The target was a sterile alpha motif-like domain-containing protein from Colwelliaceae, possibly a single domain of it. Its site combined a partly hydrophobic, partly charged helical surface with the C-terminal tail.

Target sequence: MNEFYTWLLSQSGRNDIISDLASDVRQDSSFPLDSDNFTSLREYLENKGACPGALEALDEAWREFVEINTIKI

Starting minibinder, 86 residues: SEEEERERAIERFLAEAYRLFDREFGLAAPGVRLEIVPLRRGDRIGIAITLVARGRKLSLYQEYSVEELAVAAPEIVEKFRRALAQ

Here is the predicted structure of the unmutated complex.
Amino acid sequence: MNEFYTWLLSQSGRNDIISDLASDVRQDSSFPLDSDNFTSLREYLENKGACPGALEALDEAWREFVEINTIKI
Amino acid sequence: SEEEERERAIERFLAEAYRLFDREFGLAAPGVRLEIVPLRRGDRIGIAITLVARGRKLSLYQEYSVEELAVAAPEIVEKFRRALAQ
Repeated sequence: MNEFYTWLLSQSGRNDIISDLASDVRQDSSFPLDSDNFTSLREYLENKGACPGALEALDEAWREFVEINTIKI
Repeated sequence: SEEEERERAIERFLAEAYRLFDREFGLAAPGVRLEIVPLRRGDRIGIAITLVARGRKLSLYQEYSVEELAVAAPEIVEKFRRALAQ
């Protein structure tokens, strides 16, 4: 998950829901950098009371990150 | 409830998908890794899949209704099998 966190913070220059999420994550000193998988990370945000829009942004961010690191079929 | 139906559909899909991928690719083998992540897309279910096998890293993203998800796993596994055969 550290690679995803690093990538996400590098997206702060865009003007969309992903850059908004990146700002929220940067301010969260408890963000789980050592999480084993995306589901655990999503659960963290849900437990902190993230709004539906923030969870939607997280899901979209994960999708983009996976696509830059794999061959899409 | 609709949320409960959705959750059950996801659980059934995941169980079937992992079983079919294991049969096809051998998920216990070294160098084989599968991750399937259900994502919310309004009333639809997004399914993001990553497979590492035979030195390749492949991904697929598809969106389904609850009804479509119930029958999606074999088609998904077939797409990965075809991609790895190339």

All structures and binding outcomes here were predicted by a model, not measured.

At the start, the binder's first strand lay across target Phe38, Asp59, Glu60, Trp62 and Arg63. Its third strand paired with the backbone of target Ile71 and Ile73 in the tail, while its second helix covered the Ile73 side chain. Every swap was made in the binder, on the best design so far, and judged against that design.

## Round 1

Predicted binding, given leucine 39 to lysine, lysine 57 to tyrosine and alanine 83 to leucine, dropped sharply. Binder Leu39 had rested against target Phe38, Asp59 and Arg63, Lys57 against target Thr70, and Ala83 against target Ile73. The variant could not be placed reliably. A charge beside the phenylalanine ring may have been costly, but any of the swaps could have contributed.

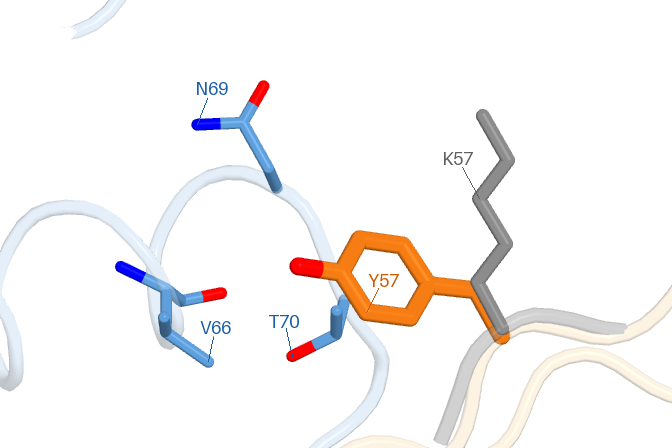
Lysine 57 to tyrosine, overlaid on the earlier pose, with the old side chain gray, the new one orange, and target Val66, Asn69 and Thr70 blue. Each close-up shows one of several predicted models, with close polar atoms joined by dashes; some don't hold up in repeat predictions, and the text doesn't count them.

## Round 2

Summary for leucine 39 to phenylalanine, glutamate 63 to leucine and phenylalanine 80 to tryptophan: a large predicted setback. The swaps enlarged side chains facing target Phe38 and Ile73 and removed an acid that had grazed target Arg63. No dependable complex emerged, so crowding remained only a guess.

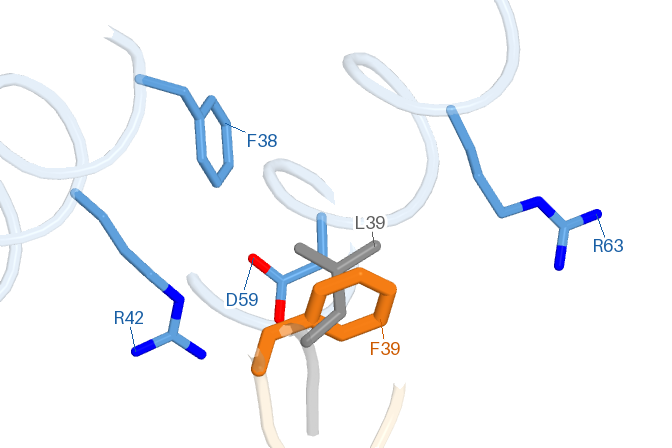
Leucine 39 to phenylalanine, overlaid on the earlier pose, with target Phe38, Arg42, Asp59 and Arg63.

## Round 3

With valine 37 to isoleucine and arginine 41 to glutamate, the binder was expected to bind far less tightly. Binder Val37 had touched target Phe38, and Arg41 had formed a salt bridge with target Glu60. The new arrangement was uncertain, but setting one acid opposite another plausibly turned attraction into repulsion.

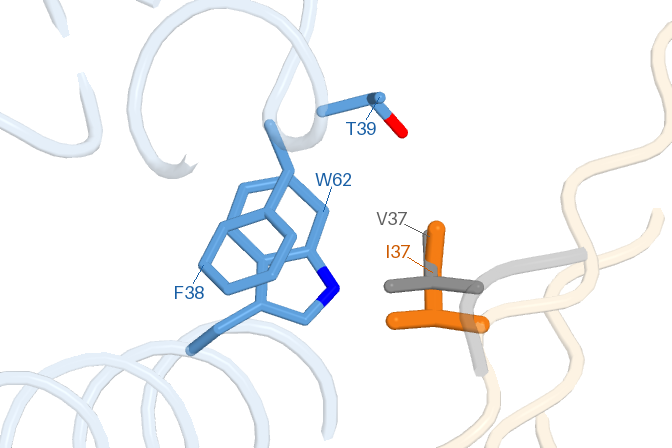
Valine 37 to isoleucine, with target Phe38, Thr39 and Trp62.

## Round 4

Modelled binding, given arginine 40 to tyrosine and arginine 41 to histidine, stayed about level. Binder position 40 lost its backbone hydrogen bond to target Asp59, and position 41 its salt bridge to target Glu60. That bridge seemed dispensable here, suggesting that round 3 had suffered from more than its loss. Neither swap was kept.

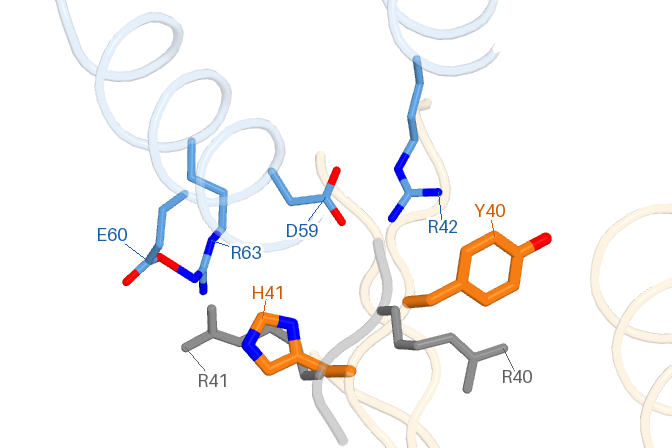
Arginine 40 to tyrosine and arginine 41 to histidine, with target Arg42, Asp59, Glu60 and Arg63.

## Round 5

Summary for leucine 39 to lysine, lysine 57 to tyrosine and phenylalanine 80 to tyrosine: a severe computed setback. The old side chains had met target Phe38, Thr70 and Ile73 respectively, and their replacements could not be located with confidence. The first two swaps also appeared in round 1, casting suspicion on that pair without separating them.

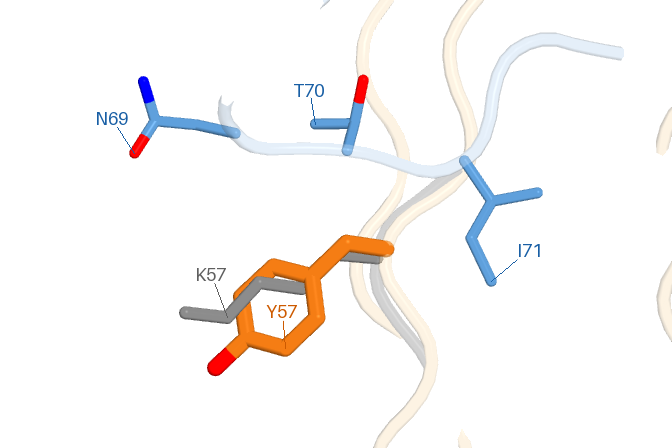
Lysine 57 to tyrosine, overlaid on the earlier pose, with target Asn69, Thr70 and Ile71.

## Round 6

With leucine 58 to isoleucine, phenylalanine 80 to tryptophan and alanine 83 to tyrosine, the binder was expected to bind about as tightly. All three positions still touched target Ile73. Binder position 58 lost target Ile71, while binder Glu35 gained a hydrogen bond to the backbone of target Phe38. The tail's end apparently tolerated larger rings without rewarding them, and the starting design stayed.

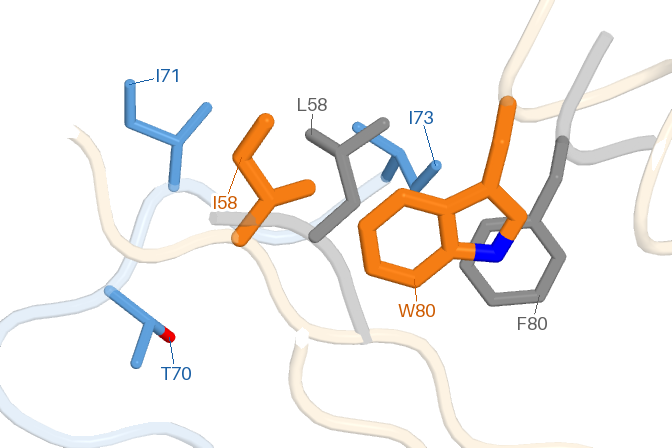
Leucine 58 to isoleucine and phenylalanine 80 to tryptophan, with target Thr70, Ile71 and Ile73.

## Round 7

Predicted binding, given lysine 57 to arginine, serine 59 to glycine and tyrosine 61 to valine, rose sharply. On the binder's third strand, Arg57 traded its tail contacts for a salt bridge with target Glu3. Gly59 paired with the backbone of target Asn69 and Ile71, where serine had paired with Ile71 and Ile73. Val61 kept target Arg63 and added Val66 and Glu67 on the same helix.

Binder Glu63 also gained a salt bridge with target Arg63, though binder Leu39 left target Phe38. The strand had apparently shifted along the tail, perhaps fitting the helix better. All three swaps were carried forward.

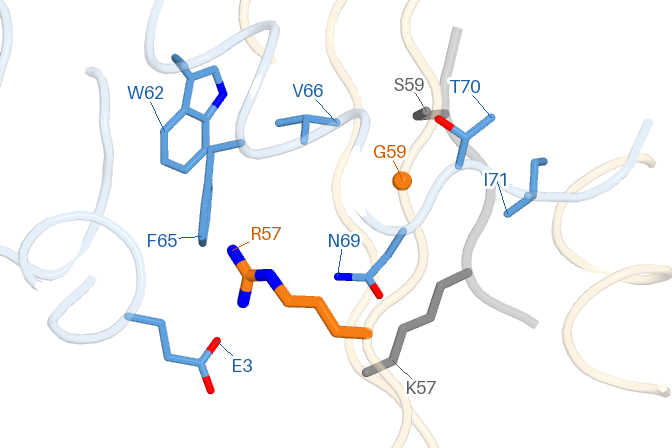
Serine 59 to glycine and lysine 57 to arginine, with target residues including Glu3, Asn69 and Ile71.

## Round 8

Summary for valine 61 to phenylalanine, glutamate 63 to aspartate and alanine 83 to leucine: a major predicted setback. Binder Val61 had sat on the target helix, and Ala83 against target Ile71. The shorter aspartate may have failed to reach target Arg63, but there was no trustworthy structure to show which swap mattered.

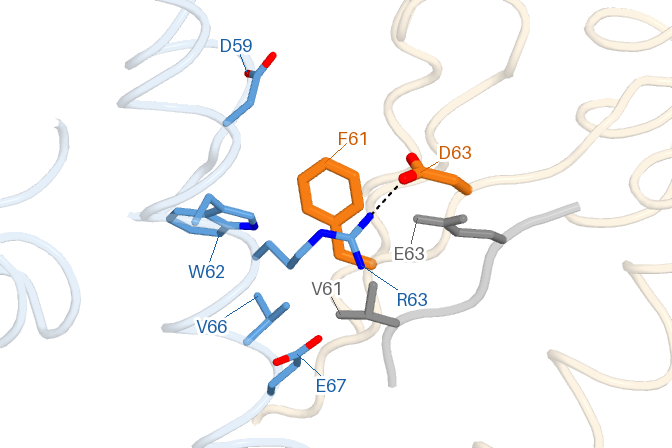
Valine 61 to phenylalanine and glutamate 63 to aspartate, with target residues including Arg63, Val66 and Glu67.

## Round 9

With leucine 58 to tyrosine and glycine 59 to valine, the binder was expected to bind much less tightly. Binder Leu58 had leaned on target Ile71, next to the backbone bonds made by Gly59. Changing both neighbours may have upset the pairing with the tail, although the variant's position was too uncertain to tell.

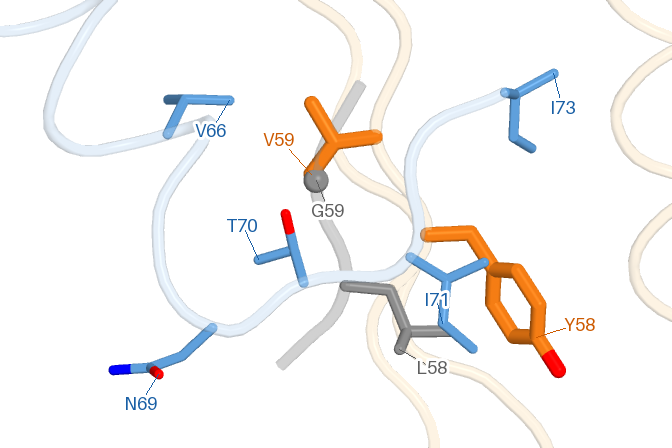
Glycine 59 to valine and leucine 58 to tyrosine, with target Val66, Asn69, Thr70, Ile71 and Ile73.

## Round 10

Computed binding, given arginine 33 to alanine, glutamate 63 to methionine and lysine 79 to threonine, fell steeply. Binder Arg33 had made no lasting contact. Methionine could not keep the salt bridge to target Arg63, and threonine offered a shorter reach toward target Ile73. Either might have mattered, but the complex was not reliably modelled.

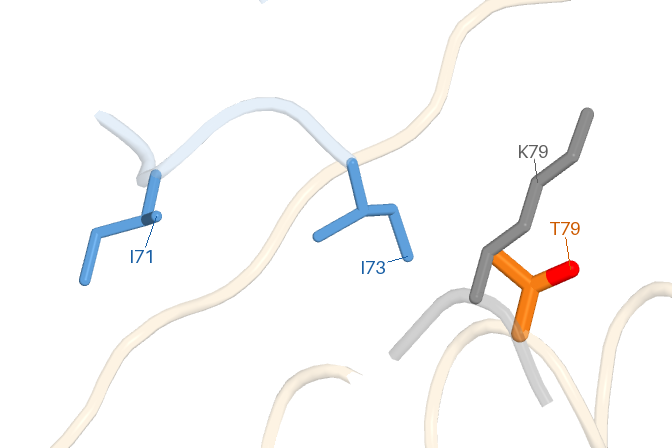
Lysine 79 to threonine, with target Ile71 and Ile73.

## Round 11

Summary for glutamate 35 to asparagine, threonine 50 to tryptophan and glycine 59 to methionine: a large modelled setback. Binder Glu35 had hydrogen-bonded to the backbone of target Phe38, Thr50 had brushed target Trp62 and Val66, and Gly59 had paired with the tail. With all three strands altered and no credible placement, the cause stayed open.

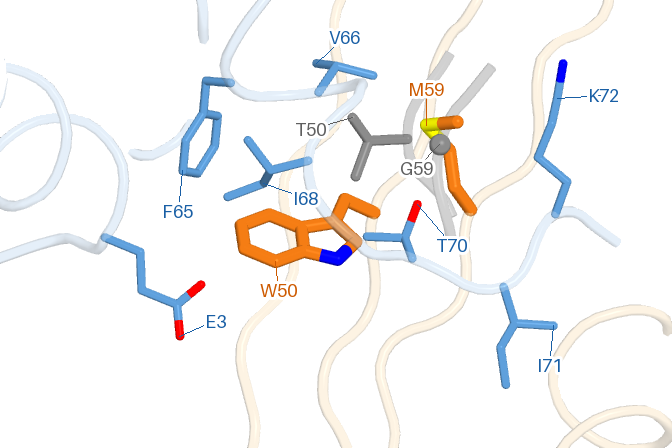
Glycine 59 to methionine and threonine 50 to tryptophan, with target residues including Glu3, Phe65, Val66 and Ile71.

## Round 12

With arginine 41 to asparagine and leucine 60 to tryptophan, the binder was expected to bind less tightly. The short, neutral Asn41 only grazed target Glu60, where arginine had made a salt bridge. Binder Trp60 met target Ile73 instead of Ile71. Since round 4 had lost that bridge without penalty, the altered tail packing may have contributed.

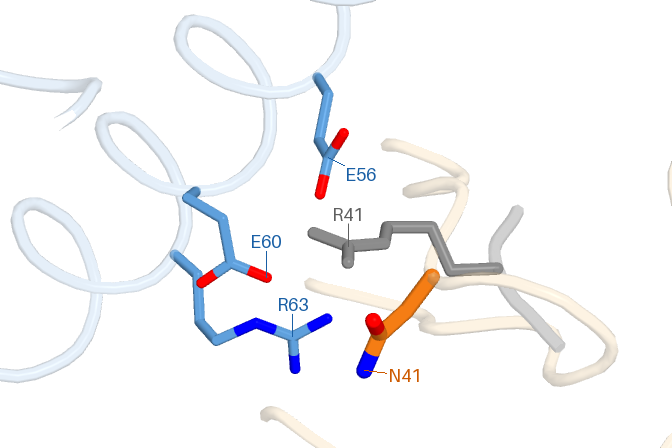
Arginine 41 to asparagine, with target Glu56, Glu60 and Arg63.

## Round 13

Predicted binding, given arginine 40 to leucine and lysine 79 to leucine, rose. Binder position 40 had no persistent target contact before or after, and position 79 stayed on target Ile73, so the contacts alone did not explain the gain. Leucine plausibly suited that hydrophobic partner better than charged lysine. Both swaps entered the best design so far.

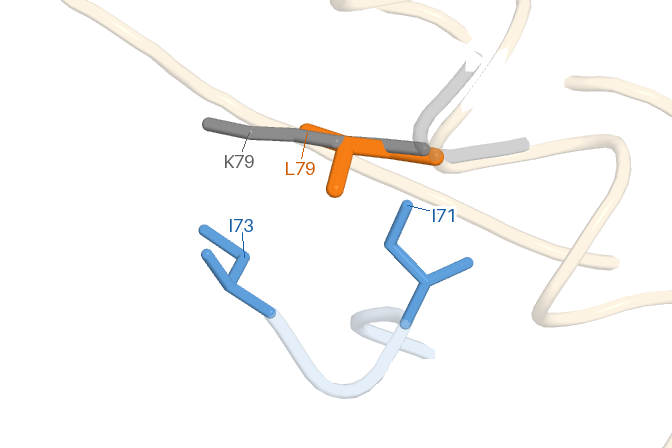
Lysine 79 to leucine, with target Ile71 and Ile73.

## Round 14

Summary for arginine 57 to lysine, glycine 59 to tyrosine and valine 61 to tyrosine: a predicted improvement. Binder Lys57 formed a salt bridge with target Asp36, replacing arginine's bridge to target Glu3. Tyr59 kept the backbone pairing with target Ile71, lay against target Phe65, Val66 and Asn69, and hydrogen-bonded to target Glu3. Tyr61 retained valine's helix contacts and added a backbone hydrogen bond to target Thr70.

A ring where glycine had offered no side chain may have helped offset lost salt bridges to target Glu56 and Arg63, though no swap was tested alone. All three were kept.

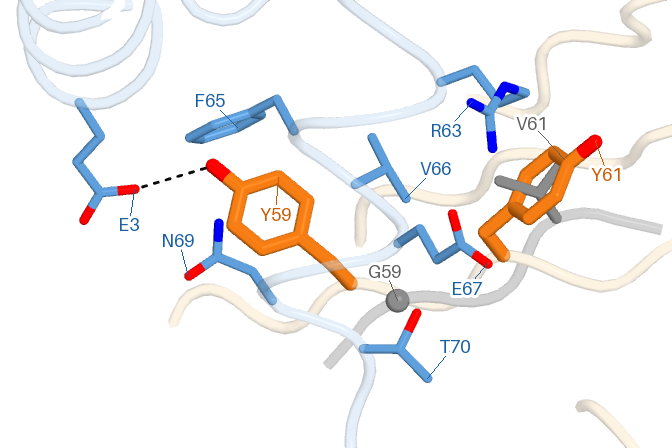
Glycine 59 to tyrosine and valine 61 to tyrosine, with target residues including Glu3, Arg63, Phe65, Val66 and Thr70.

## Round 15

With glutamate 35 to aspartate, alanine 48 to methionine and lysine 57 to histidine, the binder was expected to bind less tightly. Binder Asp35 kept its hydrogen bonds but stopped packing against target Phe38. Met48 reached target Phe38, Trp62 and Arg63 instead of Val66. His57 reduced the salt bridge with target Asp36 to a hydrogen bond. The methionine's new contacts apparently did not make up for these losses.

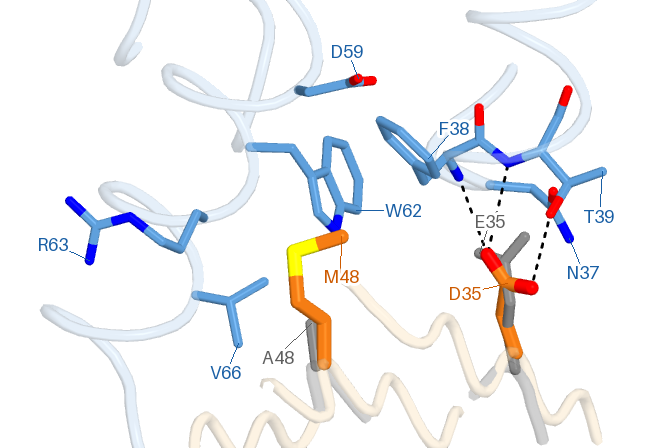
Glutamate 35 to aspartate and alanine 48 to methionine, with target residues including Phe38, Thr39, Trp62 and Val66.

## Round 16

Modelled binding, given arginine 33 to lysine, valine 37 to isoleucine and leucine 79 to isoleucine, stayed roughly level. Binder Ile37 added contact with target Trp62, and Ile79 with target Ile71. Position 33 lost its faint contacts, and binder Lys57 its bridge to target Asp36. Gains and losses may have cancelled, and the swaps were set aside.

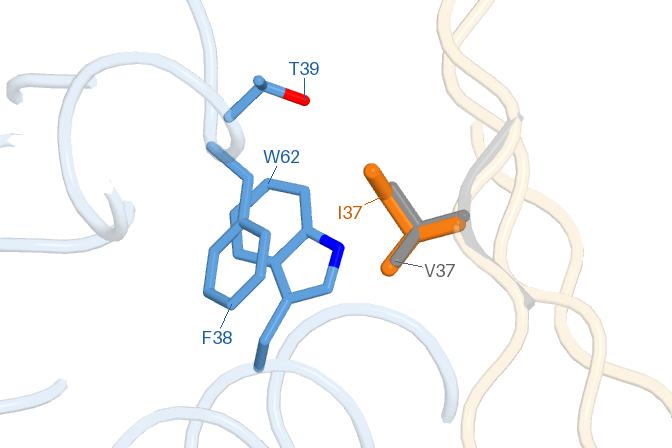
Valine 37 to isoleucine, with target Phe38, Thr39 and Trp62.

## The best design and what the target favored

The best design overall came from round 14: SEEEERERAIERFLAEAYRLFDREFGLAAPGVRLEIVPLLRGDRIGIAITLVARGRKLYLYQEYSVEELAVAAPEIVELFRRALAQ

It had a confidently modelled interface and was predicted to bind far better than the start. Its net swaps were arginine 40 to leucine, serine 59 to tyrosine and lysine 79 to leucine.

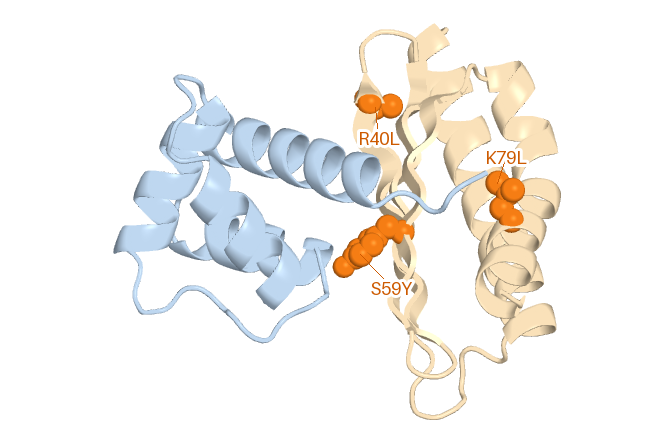
The final complex, with the target pale blue, the binder pale orange and side chains that differ from the start as orange spheres.

The predictions favored a binder strand paired with the target's tail, with tyrosines at 59 and 61 covering the helix around target Val66. They favored hydrophobic binder residues Leu58, Leu79, Phe80 and Ala83 around target Ile71 and Ile73, and modest aliphatic side chains at binder 37, 39 and 48 against the helices. Polar anchors completed the interface: binder Glu35 at target Phe38 and Thr39, Arg41 at target Glu60, and Lys57 at target Asp36.

The predictions argued against an acid at binder 41, lysine at 39 together with tyrosine at 57, and tyrosine at 58 together with valine at 59. Each of these warnings came from combined swaps, so none was established for a single residue.